Minibinder mutations against tRNA/tmRNA (uracil-C(5))-methyltransferase

Target methyltransferase sequence: MTTKLGQANPANYQQQLDDKEKATKEQFSDFWQGDIEVHPSPPSHYRMRAEFKMWQQGAEAFYAMYQPGEYKKPVTLEWEFSVGAEKIVELMPKLLEIVNASELLRKRLFQVEFLTTTTGESVTTLIYHKPLTEEWQAEANALASSLNTHIIGRSKKQKIVLTQDYVEETLTISGTPFTYKQIESGFTQPNAAVCQKMLQWAVDATANLGGDLVELYCGNGNFTLPLSKNFDKVLATEVSKTSVKAAEYNIEKNGCKNITIARMSSEEFTEALNGVREFRRLKDIELDSYNFSTVFVDPPRAGLDEDTEALISRFDNIIYISCNPDTLANNLANLCKTHKVERFALFDQFPYTDHRECGVILTKK

Starting sequence of the 70-residue minibinder: MREMTIADYKELIELLDNKIDILERIEAAENDGSLDEEEKEEKLNKLFQELYMHENLIREFLKQFFPGVQ

Folding the sequences together gives this model.
């Protein structure tokens, strides 16, 4: 029997969600004894981004995926990728038909990547083990028009953008639409429905805190923009130059006037708060003018290091979004020495996997 | 079964150069001190997948000229 990668199982959705809630409640029982606020996903068509290896045999290409932890014997998809957004599901068979009808488009095609939005705009990236020629570009332009998708071609140290390399997502939080530019090469929240729930939860949780917000690891401003509606001023830090540029674009696009982005690490920010160093990146920012009541963090899977835990423990309110319950639990062991958990949420970002996304509100004892 | 042309030899060279590039990236990932164990394992797994896929491309190419190739 074949395991069907990327196939949704709506009949089992509630059971797998209940299992995640139970596991989360047990794992965090030392820190939180109340109810877990559970935020479900759509059981199908929830993934806004997908990538497929292109297995070739004879003169034919097939979409393929690997089982977790495998690097041999990819599984060719002979079924609908029903966890993918409807635009991705629509594009997949149409793209494959055209690719298999054109040796130029098929030959040495290694990988296909899809990015879409709730608005139906999409970017399709074709990745090759060959140079991409003007002849290829002509056929790829026709492909883009035929399928109504933006096309990017990539190969070794080559990127060809035929129309555009981004899509724009719009999410509505408390009645306000926020538009995000999502660049093909950048991080995007993979489940837009759950992303909207996480943003709404964060906005609801901070509605009455007042004061100023500092956000660490702001990315493209995903949380920054809607959170800014609840605070007098927002200072957001981010180390990635690409992410800072994306965040600044999104801030201007949405008319947010109370957000300042500083390209710096949490260590540099701590030094600036303590007056240990002067930073040129802060020359136009009056740090002393801020009355920070709240810190927001959404760290990578490694969680927070000890120095960052110490930094955020200086604030009355902590909002922690975590993609890794194990590192969250490790951080809570230290943070709960000075703070208590007030709310605990579970967001089902990747149904039918072991993934658990958690949101925690902490307040100073 | 056909004999390889000059263009076929140039394509084989490109395929082998691509394989060498993948192998060099594997070595670089193995020696990257900035990666923790989980990051390294994930990166290496993706590179091994790429290597496996590329070896299939070489095999399919060679089958055009040498039908017993496995």
């Amino acid at each position: 029997m074949t395991t069907k990668l990327g196939q949704a199982n709506p009949a089992n959705y509630q059971q797998q969600l209940d299992d995640k809630e139970k596991a989360t409640k047990e794992q965090f029982s030392d820190f939180w004894q109340g109810d877990i606020e559970v935020h479900p996903s759509p059981p199908s068509h929830y993934r806004m981004r997908a990538e497929f290896k292109m297995w070739q045999q004879g003169a034919e290409a097939f979409y393929a995926m690997y089982q977790p932890g495998e690097y041999k014997k990819p599984v060719t998809l002979e079924w609908e990728f029903s966890v993918g957004a409807e635009k991705i599901v629509e594009l997949m068979p149409k793209l494959l038909e055209i690719v298999n009808a054109s040796e130029l488009l098929r030959k040495r095609l290694f990988q296909v990547e899809f990015l879409t939005t709730t608005t139906g705009e999409s970017v399709t990236t074709l990745i090759y083990h060959k140079p991409l020629t003007e002849e290829w570009q002509a056929e790829a332009n026709a492909l883009a028009s035929s399928l109504n998708t933006h096309i990017i071609g990539r190969s070794k140290k080559q990127k060809i953008v035929l129309t555009q390399d981004y899509v724009e997502e719009t999410l509505t939080i408390s009645g306000t639409p926020f538009t995000y530019k999502q660049i093909e090469s950048g991080f995007t929240q993979p489940n837009a429905a759950v992303c909207q729930k996480m943003l709404q939860w964060a906005v609801d949780a901070t509605a009455n805190l007042g004061g100023d917000l500092v956000e660490l690891y702001c990315g493209n401003g995903n949380f920054t923009l809607p959170l800014s509606k609840n605070f007098d001023k927002v200072l957001a830090t981010e180390v990635s130059k690409t992410s800072v540029k994306a965040a600044e674009y999104n801030i201007e696009k949405n008319g947010c006037k109370n957000i300042t982005i500083a390209r710096m690490s949490s260590e540099e920010f701590t030094e600036a708060l303590n007056g240990v160093r002067e930073f040129r990146r802060l020359k136009d920012i009056e740090l002393d003018s801020y009355n920070f009541s709240t810190v927001f963090v959404d760290p990578p899977r490694a969680g927070l290091d000890e120095d960052t835990e110490a930094l955020i423990s200086r604030f009355d309110n902590i909002i922690y979004i975590s993609c890794n319950p194990d590192t969250l639990a490790n951080n809570l062991a230290n943070l709960c020495k000075t703070h208590k958990v007030e709310r605990f949420a579970l967001f089902d970002q990747f149904p039918y996997t072991d993934h658990r996304e958690c949101g925690v509100i902490l307040t100073k004892k | 079964m056909r004999e390889m042309t000059i263009a076929d030899y140039k394509e084989l060279i490109e395929l082998l150069d691509n394989k060498i590039d993948i192998l060099e990236r594997i070595e670089a990932a193995e020696n990257d001190g900035s990666l923790d164990e989980e990051e390294k394992e994930e990166k290496l797994n993706k590179l091994f997948q790429e290597l496996y896929m590329h070896e299939n491309l070489i095999r399919e190419f060679l089958k055009q000229f040498f039908p017993g190739v496995q």

The site on the target combines strand residues, including W55, Q56 and F110, with loops carrying Y66 through P74, K107, R108, H129 and K156. Binder helix 2 lies across the aromatic side chains, while helix 1 forms salt bridges from E11 to target K107 and from D21 to target K156. All structures and effects here are computational predictions, untested by experiment. Each variant is made from, and compared with, the best design so far, called the parent sequence.

Variant 1. E50L replaces a helix 2 glutamate that rests against target F110 and H129. The model suggests that E50L lowers affinity for the target. No reliable pose emerges, so the leucine's contacts are unknown. Leucine might seem a natural partner for those rings, but this position may need a polar or acidic group beside the histidine. E50 stays.

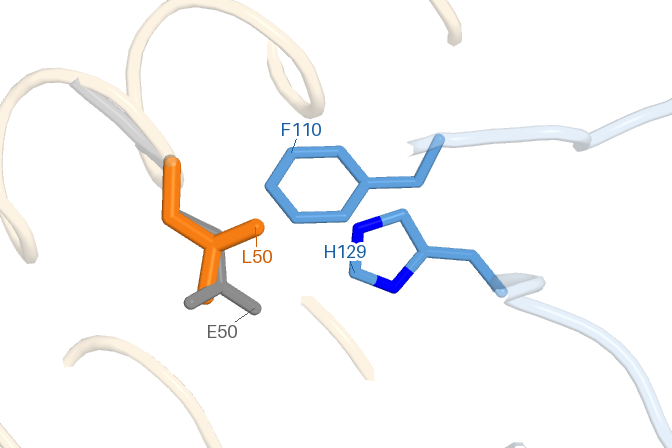
E50L overlaid on the parent's pose near target F110 and H129, with the old side chain gray, the new one orange and target residues blue. These views use one predicted model apiece and draw its polar contacts as dashes; the text goes by what most predictions agree on, which may be fewer bonds.

Variant 2. E11D shortens the helix 1 acid that pairs with target K107, and Y52Q removes a helix 2 ring lying against target W55, K72 and P74. The pair is predicted to be unfavorable for binding, and the binder's placement becomes uncertain. Aspartate may fall short of the lysine, or glutamine may cover less surface than tyrosine, but the effects cannot be separated. Neither mutation is kept.

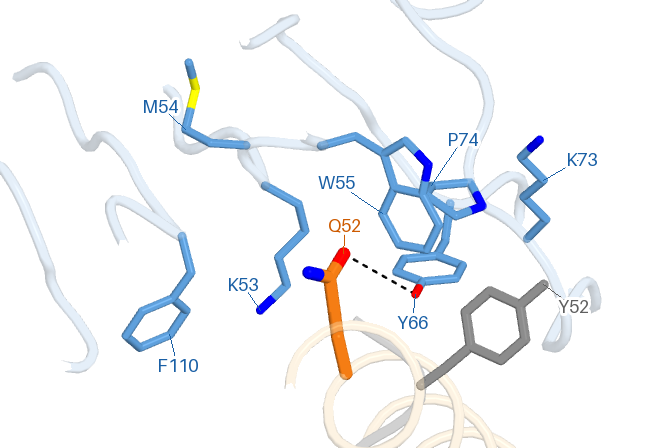
Y52Q among target residues including W55, Y66, K73 and P74.

Variant 3. Consider M53Q, which puts an amide where a helix 2 methionine nestles among target W55, Y66 and F110. It worsens predicted binding sharply, leaving no dependable pose. The side chains are similar in length, so the likely cost is burying a polar group among aromatic rings without replacing its hydrogen bonds to water. The parent sequence is unchanged.

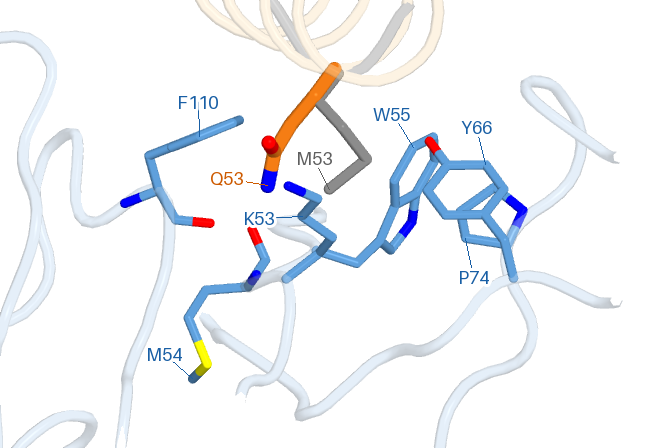
M53Q overlaid on the parent's pose, with target residues including W55, Y66 and F110.

Variant 4. L57D exchanges a helix 2 leucine that touches target Q56 for a short acid. This variant is expected to show much stronger binding than the parent sequence. D57 only grazes target Q56, R108 and H129. Elsewhere, binder D21 gains packing against target K156, binder Y52 shifts from target P74 to K73, and binder M53 loses target Y66. A negative charge near R108 may help, but the contacts do not explain so large a gain. L57D is carried forward.

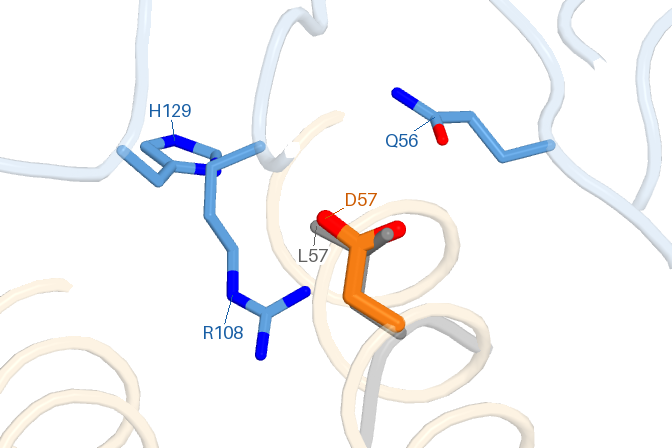
L57D beside target Q56, R108 and H129.

Variant 5. M53V shortens a methionine that now contacts target K53, M54, W55 and P74, while D57F replaces the aspartate that skims target Q56, R108 and H129. Swap in both and the design ends up a stronger binder in the prediction. V53 sits against target W55 and F110, and F57 settles among target Q56, R108, F110 and H129. On helix 1, E14 gains a salt bridge to target R108 and N18 gains packing against target H129, while D21 loses its salt bridge to target K156. The ring plausibly fills space that aspartate leaves open while valine keeps position 53 nonpolar, though neither can be credited alone. Both enter the parent sequence.

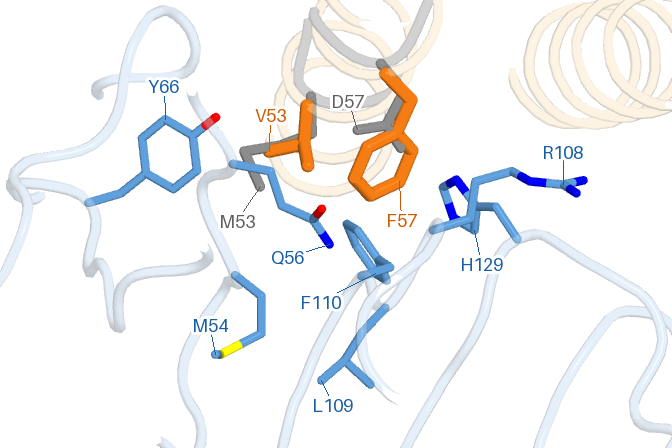
M53V and D57F with target residues including Q56, R108, F110 and H129.

Variant 6. E50R reverses the charge of the glutamate that lies against target F110 and H129 and now also hydrogen-bonds to that histidine. The model suggests that E50R leaves affinity far lower than before. The binder cannot be placed with confidence. Arginine is longer, cannot accept a hydrogen bond as a carboxylate does, and brings positive charge to a site rich in basic residues. Together with E50L, this points to a preference for an acid here, and E50 is retained.

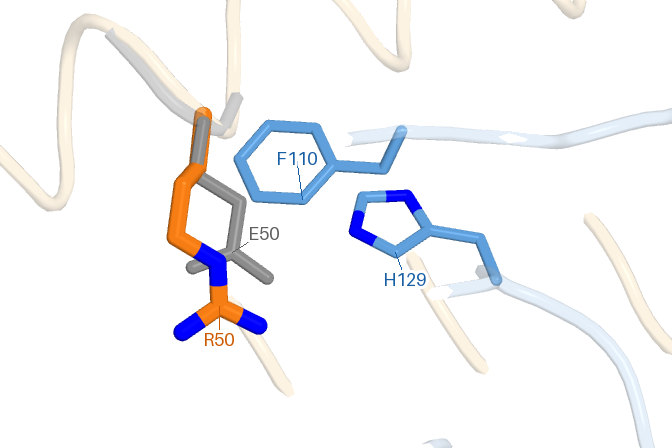
E50R superimposed on the parent's pose beside target F110 and H129.

Variant 7. Q49W enlarges a helix 2 glutamine that contacts target Y66 and Y71, with hydrogen bonds from its own backbone to Y66 and from its side chain to the backbone of target E70. Q49W is computed to be strongly unfavorable for binding. The tryptophan reaches target K53, Y66, K72, K73 and P74, but the hydrogen bonds and the Y71 contact disappear. Broader packing apparently cannot replace a well-placed amide on this loop. The mutation is dropped.

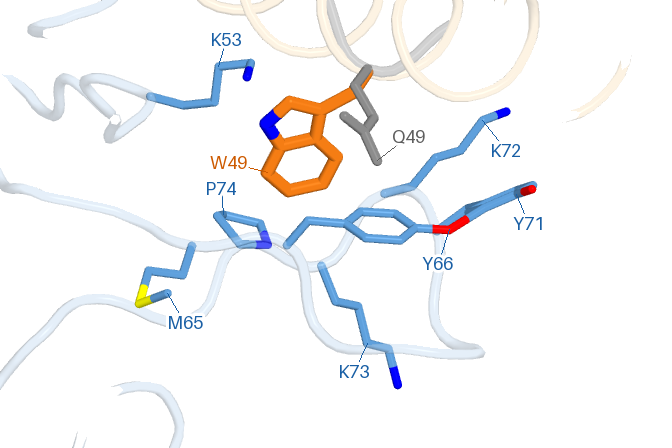
Q49W with target residues including K53, Y66, Y71, K72 and P74.

Variant 8. Consider E11Y, which replaces a glutamate that now forms salt bridges with target K107 and R108 and also leans on the arginine. It greatly worsens modelled binding, and no trustworthy pose remains. Tyrosine can stack against a cation, but it is uncharged, so loss of the ion pairs is the likely cause. This single mutation isolates the value of E11, which stays.

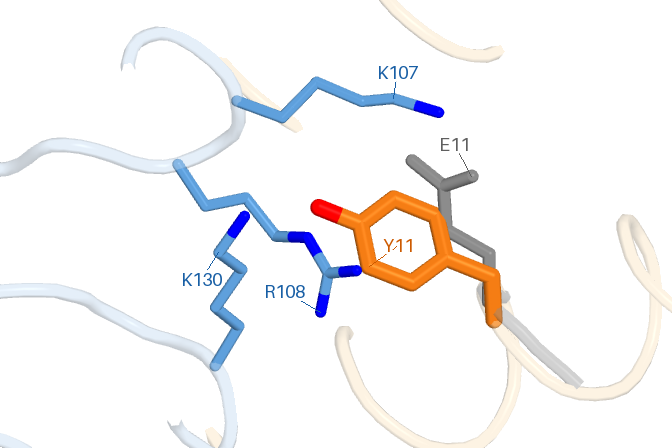
E11Y overlaid on the parent's pose near target K107, R108 and K130.

Variant 9. E11I removes the same acid from target K107 and R108, and V53I slightly enlarges the valine against target W55 and F110. This variant is predicted to show much weaker binding than the parent sequence. The binder docks differently, with I11 making no consistent target contact and I53 touching target W55 and K73. Losing the salt bridges could account for this, as E11Y suggests, so isoleucine at 53 cannot be judged separately. Both mutations are discarded.

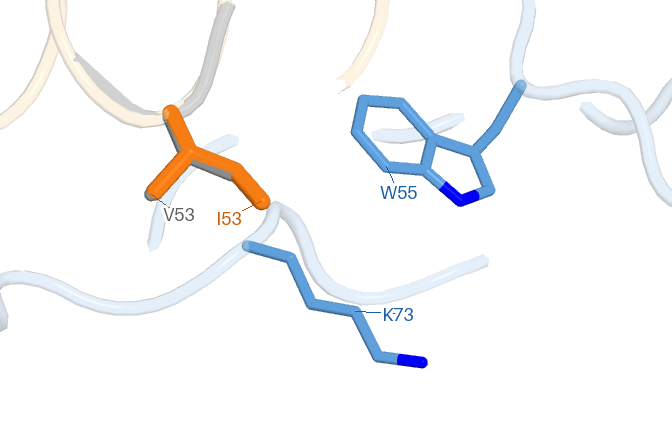
V53I near target W55 and K73, with the parent binder overlaid on the variant's pose.

Variant 10. F57N puts a small amide in place of the ring held among target Q56, R108, F110 and H129. With asparagine swapped in, the design ends up a far weaker binder by prediction, and its pose is unresolved. Lost ring packing is the likely reason. The similarly sized aspartate fares well in variant 4, but it carries a charge, accompanies M53 and is compared with leucine. Asparagine offers neither the charge nor the ring, and F57 remains.

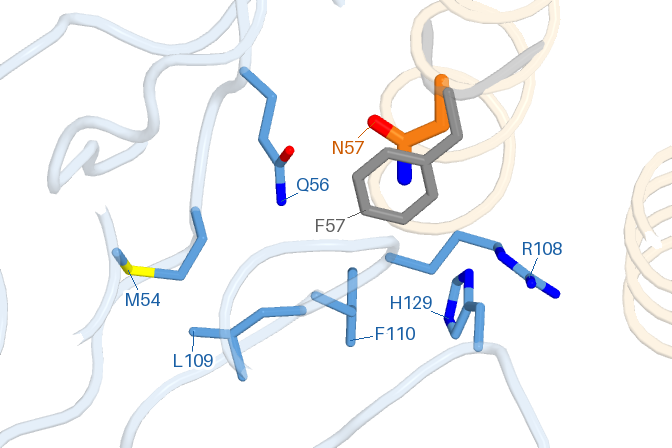
F57N superimposed on the parent's pose, with target residues including Q56, R108, F110 and H129.

Variant 11. N18F replaces a helix 1 asparagine that rests on target H129. The model suggests that N18F leaves affinity higher than before. F18 keeps the H129 contact and extends to target K130, P131 and K156. Proline rings and the methylene stretches of lysines offer nonpolar surface even in a charged region, and phenylalanine probably covers it better than a short amide can. N18F joins the parent sequence.

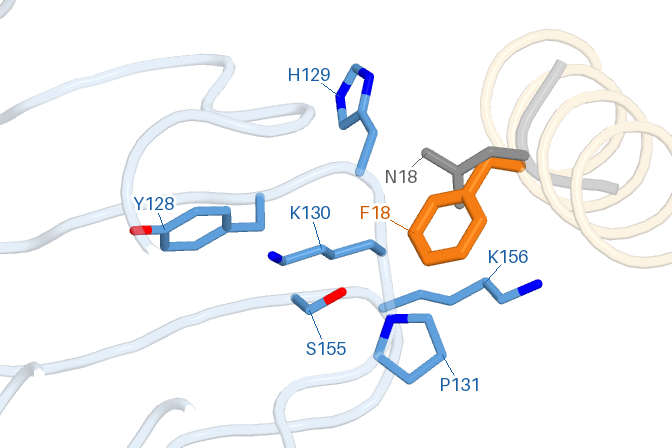
N18F with target residues including H129, K130, P131 and K156.

Variant 12. D17T changes a helix 1 acid that only brushes target K156. N56L changes a helix 2 asparagine that contacts target W55 and hydrogen-bonds to the backbone of target Q56. The combination is predicted to be unfavorable for binding. T17 remains marginal, and L56 keeps the W55 contact without the hydrogen bond. Binder E11 and Q49 gain packing against target R108 and K53, respectively, but binder F18 loses target P131, and binder Y52 loses target P74 and its bond to the K72 backbone. The missing hydrogen bonds are a plausible cause, although a cost from D17T cannot be excluded. Neither mutation is kept.

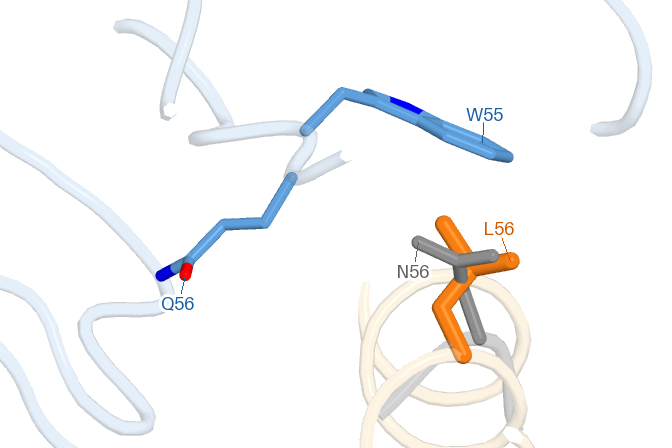
N56L beside target W55 and Q56.

Variant 13. Consider K46Y, at a helix 2 lysine in only glancing contact with target E51 and K53. It leaves predicted binding about where it was. Y46 merely skirts target K53, F110 and Q111, while binder Y52 gains target K73 and gives up P74 and the K72 backbone bond. Position 46 seems too peripheral for either side chain to contribute much. The parent sequence keeps K46.

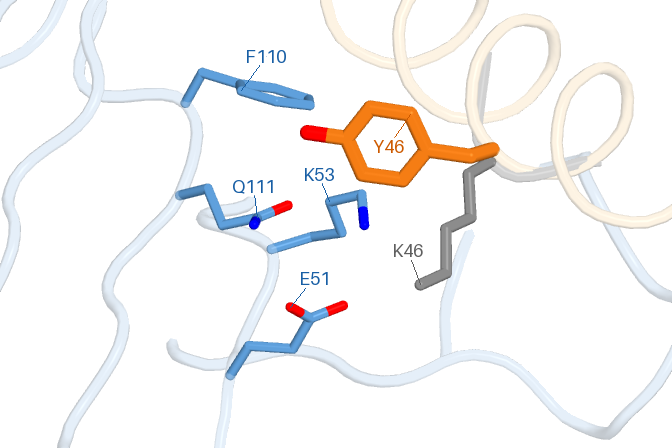
K46Y near target E51, K53, F110 and Q111.

Variant 14. F48R replaces a helix 2 phenylalanine lying against target Y71. The F48R variant is expected to bind roughly on par with the parent sequence. R48 rests on the same tyrosine, suggesting that arginine's long chain and flat guanidinium group can stand in for a ring here. With no clear gain, F48 stays.

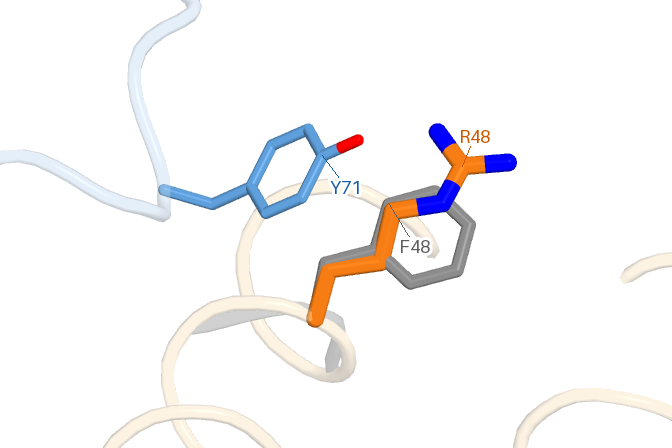
F48R beside target Y71.

Variant 15. N56W enlarges the asparagine that touches target W55 and bonds to the Q56 backbone. E60N shortens and neutralizes a helix 2 glutamate that contacts target Q57 and hydrogen-bonds to the backbone of target G58. Swap in both and the design ends up a much weaker binder in the model. W56 lies against target W55 and Q56 without the hydrogen bond, N60 finds no lasting contact, and binder N45 loses target G69. Losing the backbone bonds probably loosens this end of the helix, though each mutation's share is unknown. Neither is carried forward.

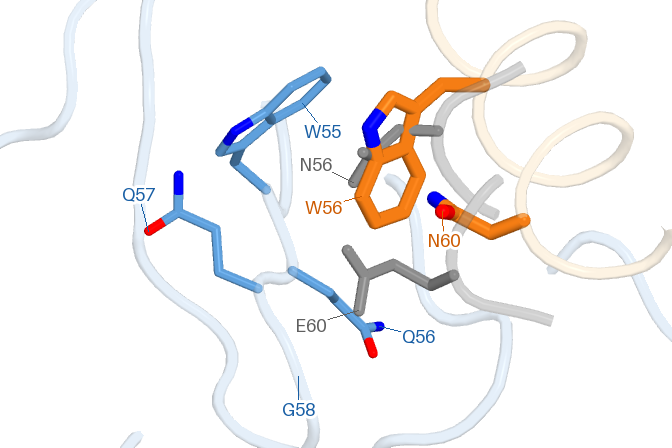
N56W and E60N with target W55, Q56, Q57 and G58.

The best design overall is variant 11, which differs from the start by N18F, M53V and L57F, the last reached by way of aspartate. Its predicted binding is far better than that of the starting design, and its interface is modelled with confidence.

Final sequence: MREMTIADYKELIELLDFKIDILERIEAAENDGSLDEEEKEEKLNKLFQELYVHENFIREFLKQFFPGVQ

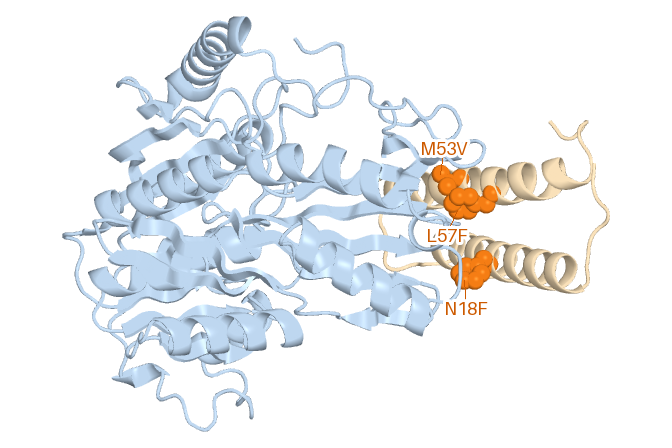
The final complex, with the target pale blue, the binder pale orange and side chains that differ from the start as orange spheres.

Against this target, the predictions favor nonpolar packing supported by specific polar contacts. On the binder, phenylalanine at 57 fits among target Q56, R108, F110 and H129, and phenylalanine at 18 covers target H129, K130, P131 and K156. Position 53 suits a nonpolar side chain, such as valine, against target W55 and F110. Glutamate is favored at 11, facing target K107 and R108, and at 50, beside target H129. Glutamine at 49 holds the backbone of target E70. Binder Y52, N56 and E60 also bond to the target backbone and appear worth keeping, although they are tested only in paired mutations.

The predictions disfavor replacing the acids at 11 and 50 with the nonpolar, aromatic or basic residues tried, placing neutral amides at 53 or 57, and trading hydrogen bonds to the target backbone for hydrophobic bulk. Binder positions 46 and 48 allow more freedom, accepting tyrosine and arginine, respectively, with little predicted change.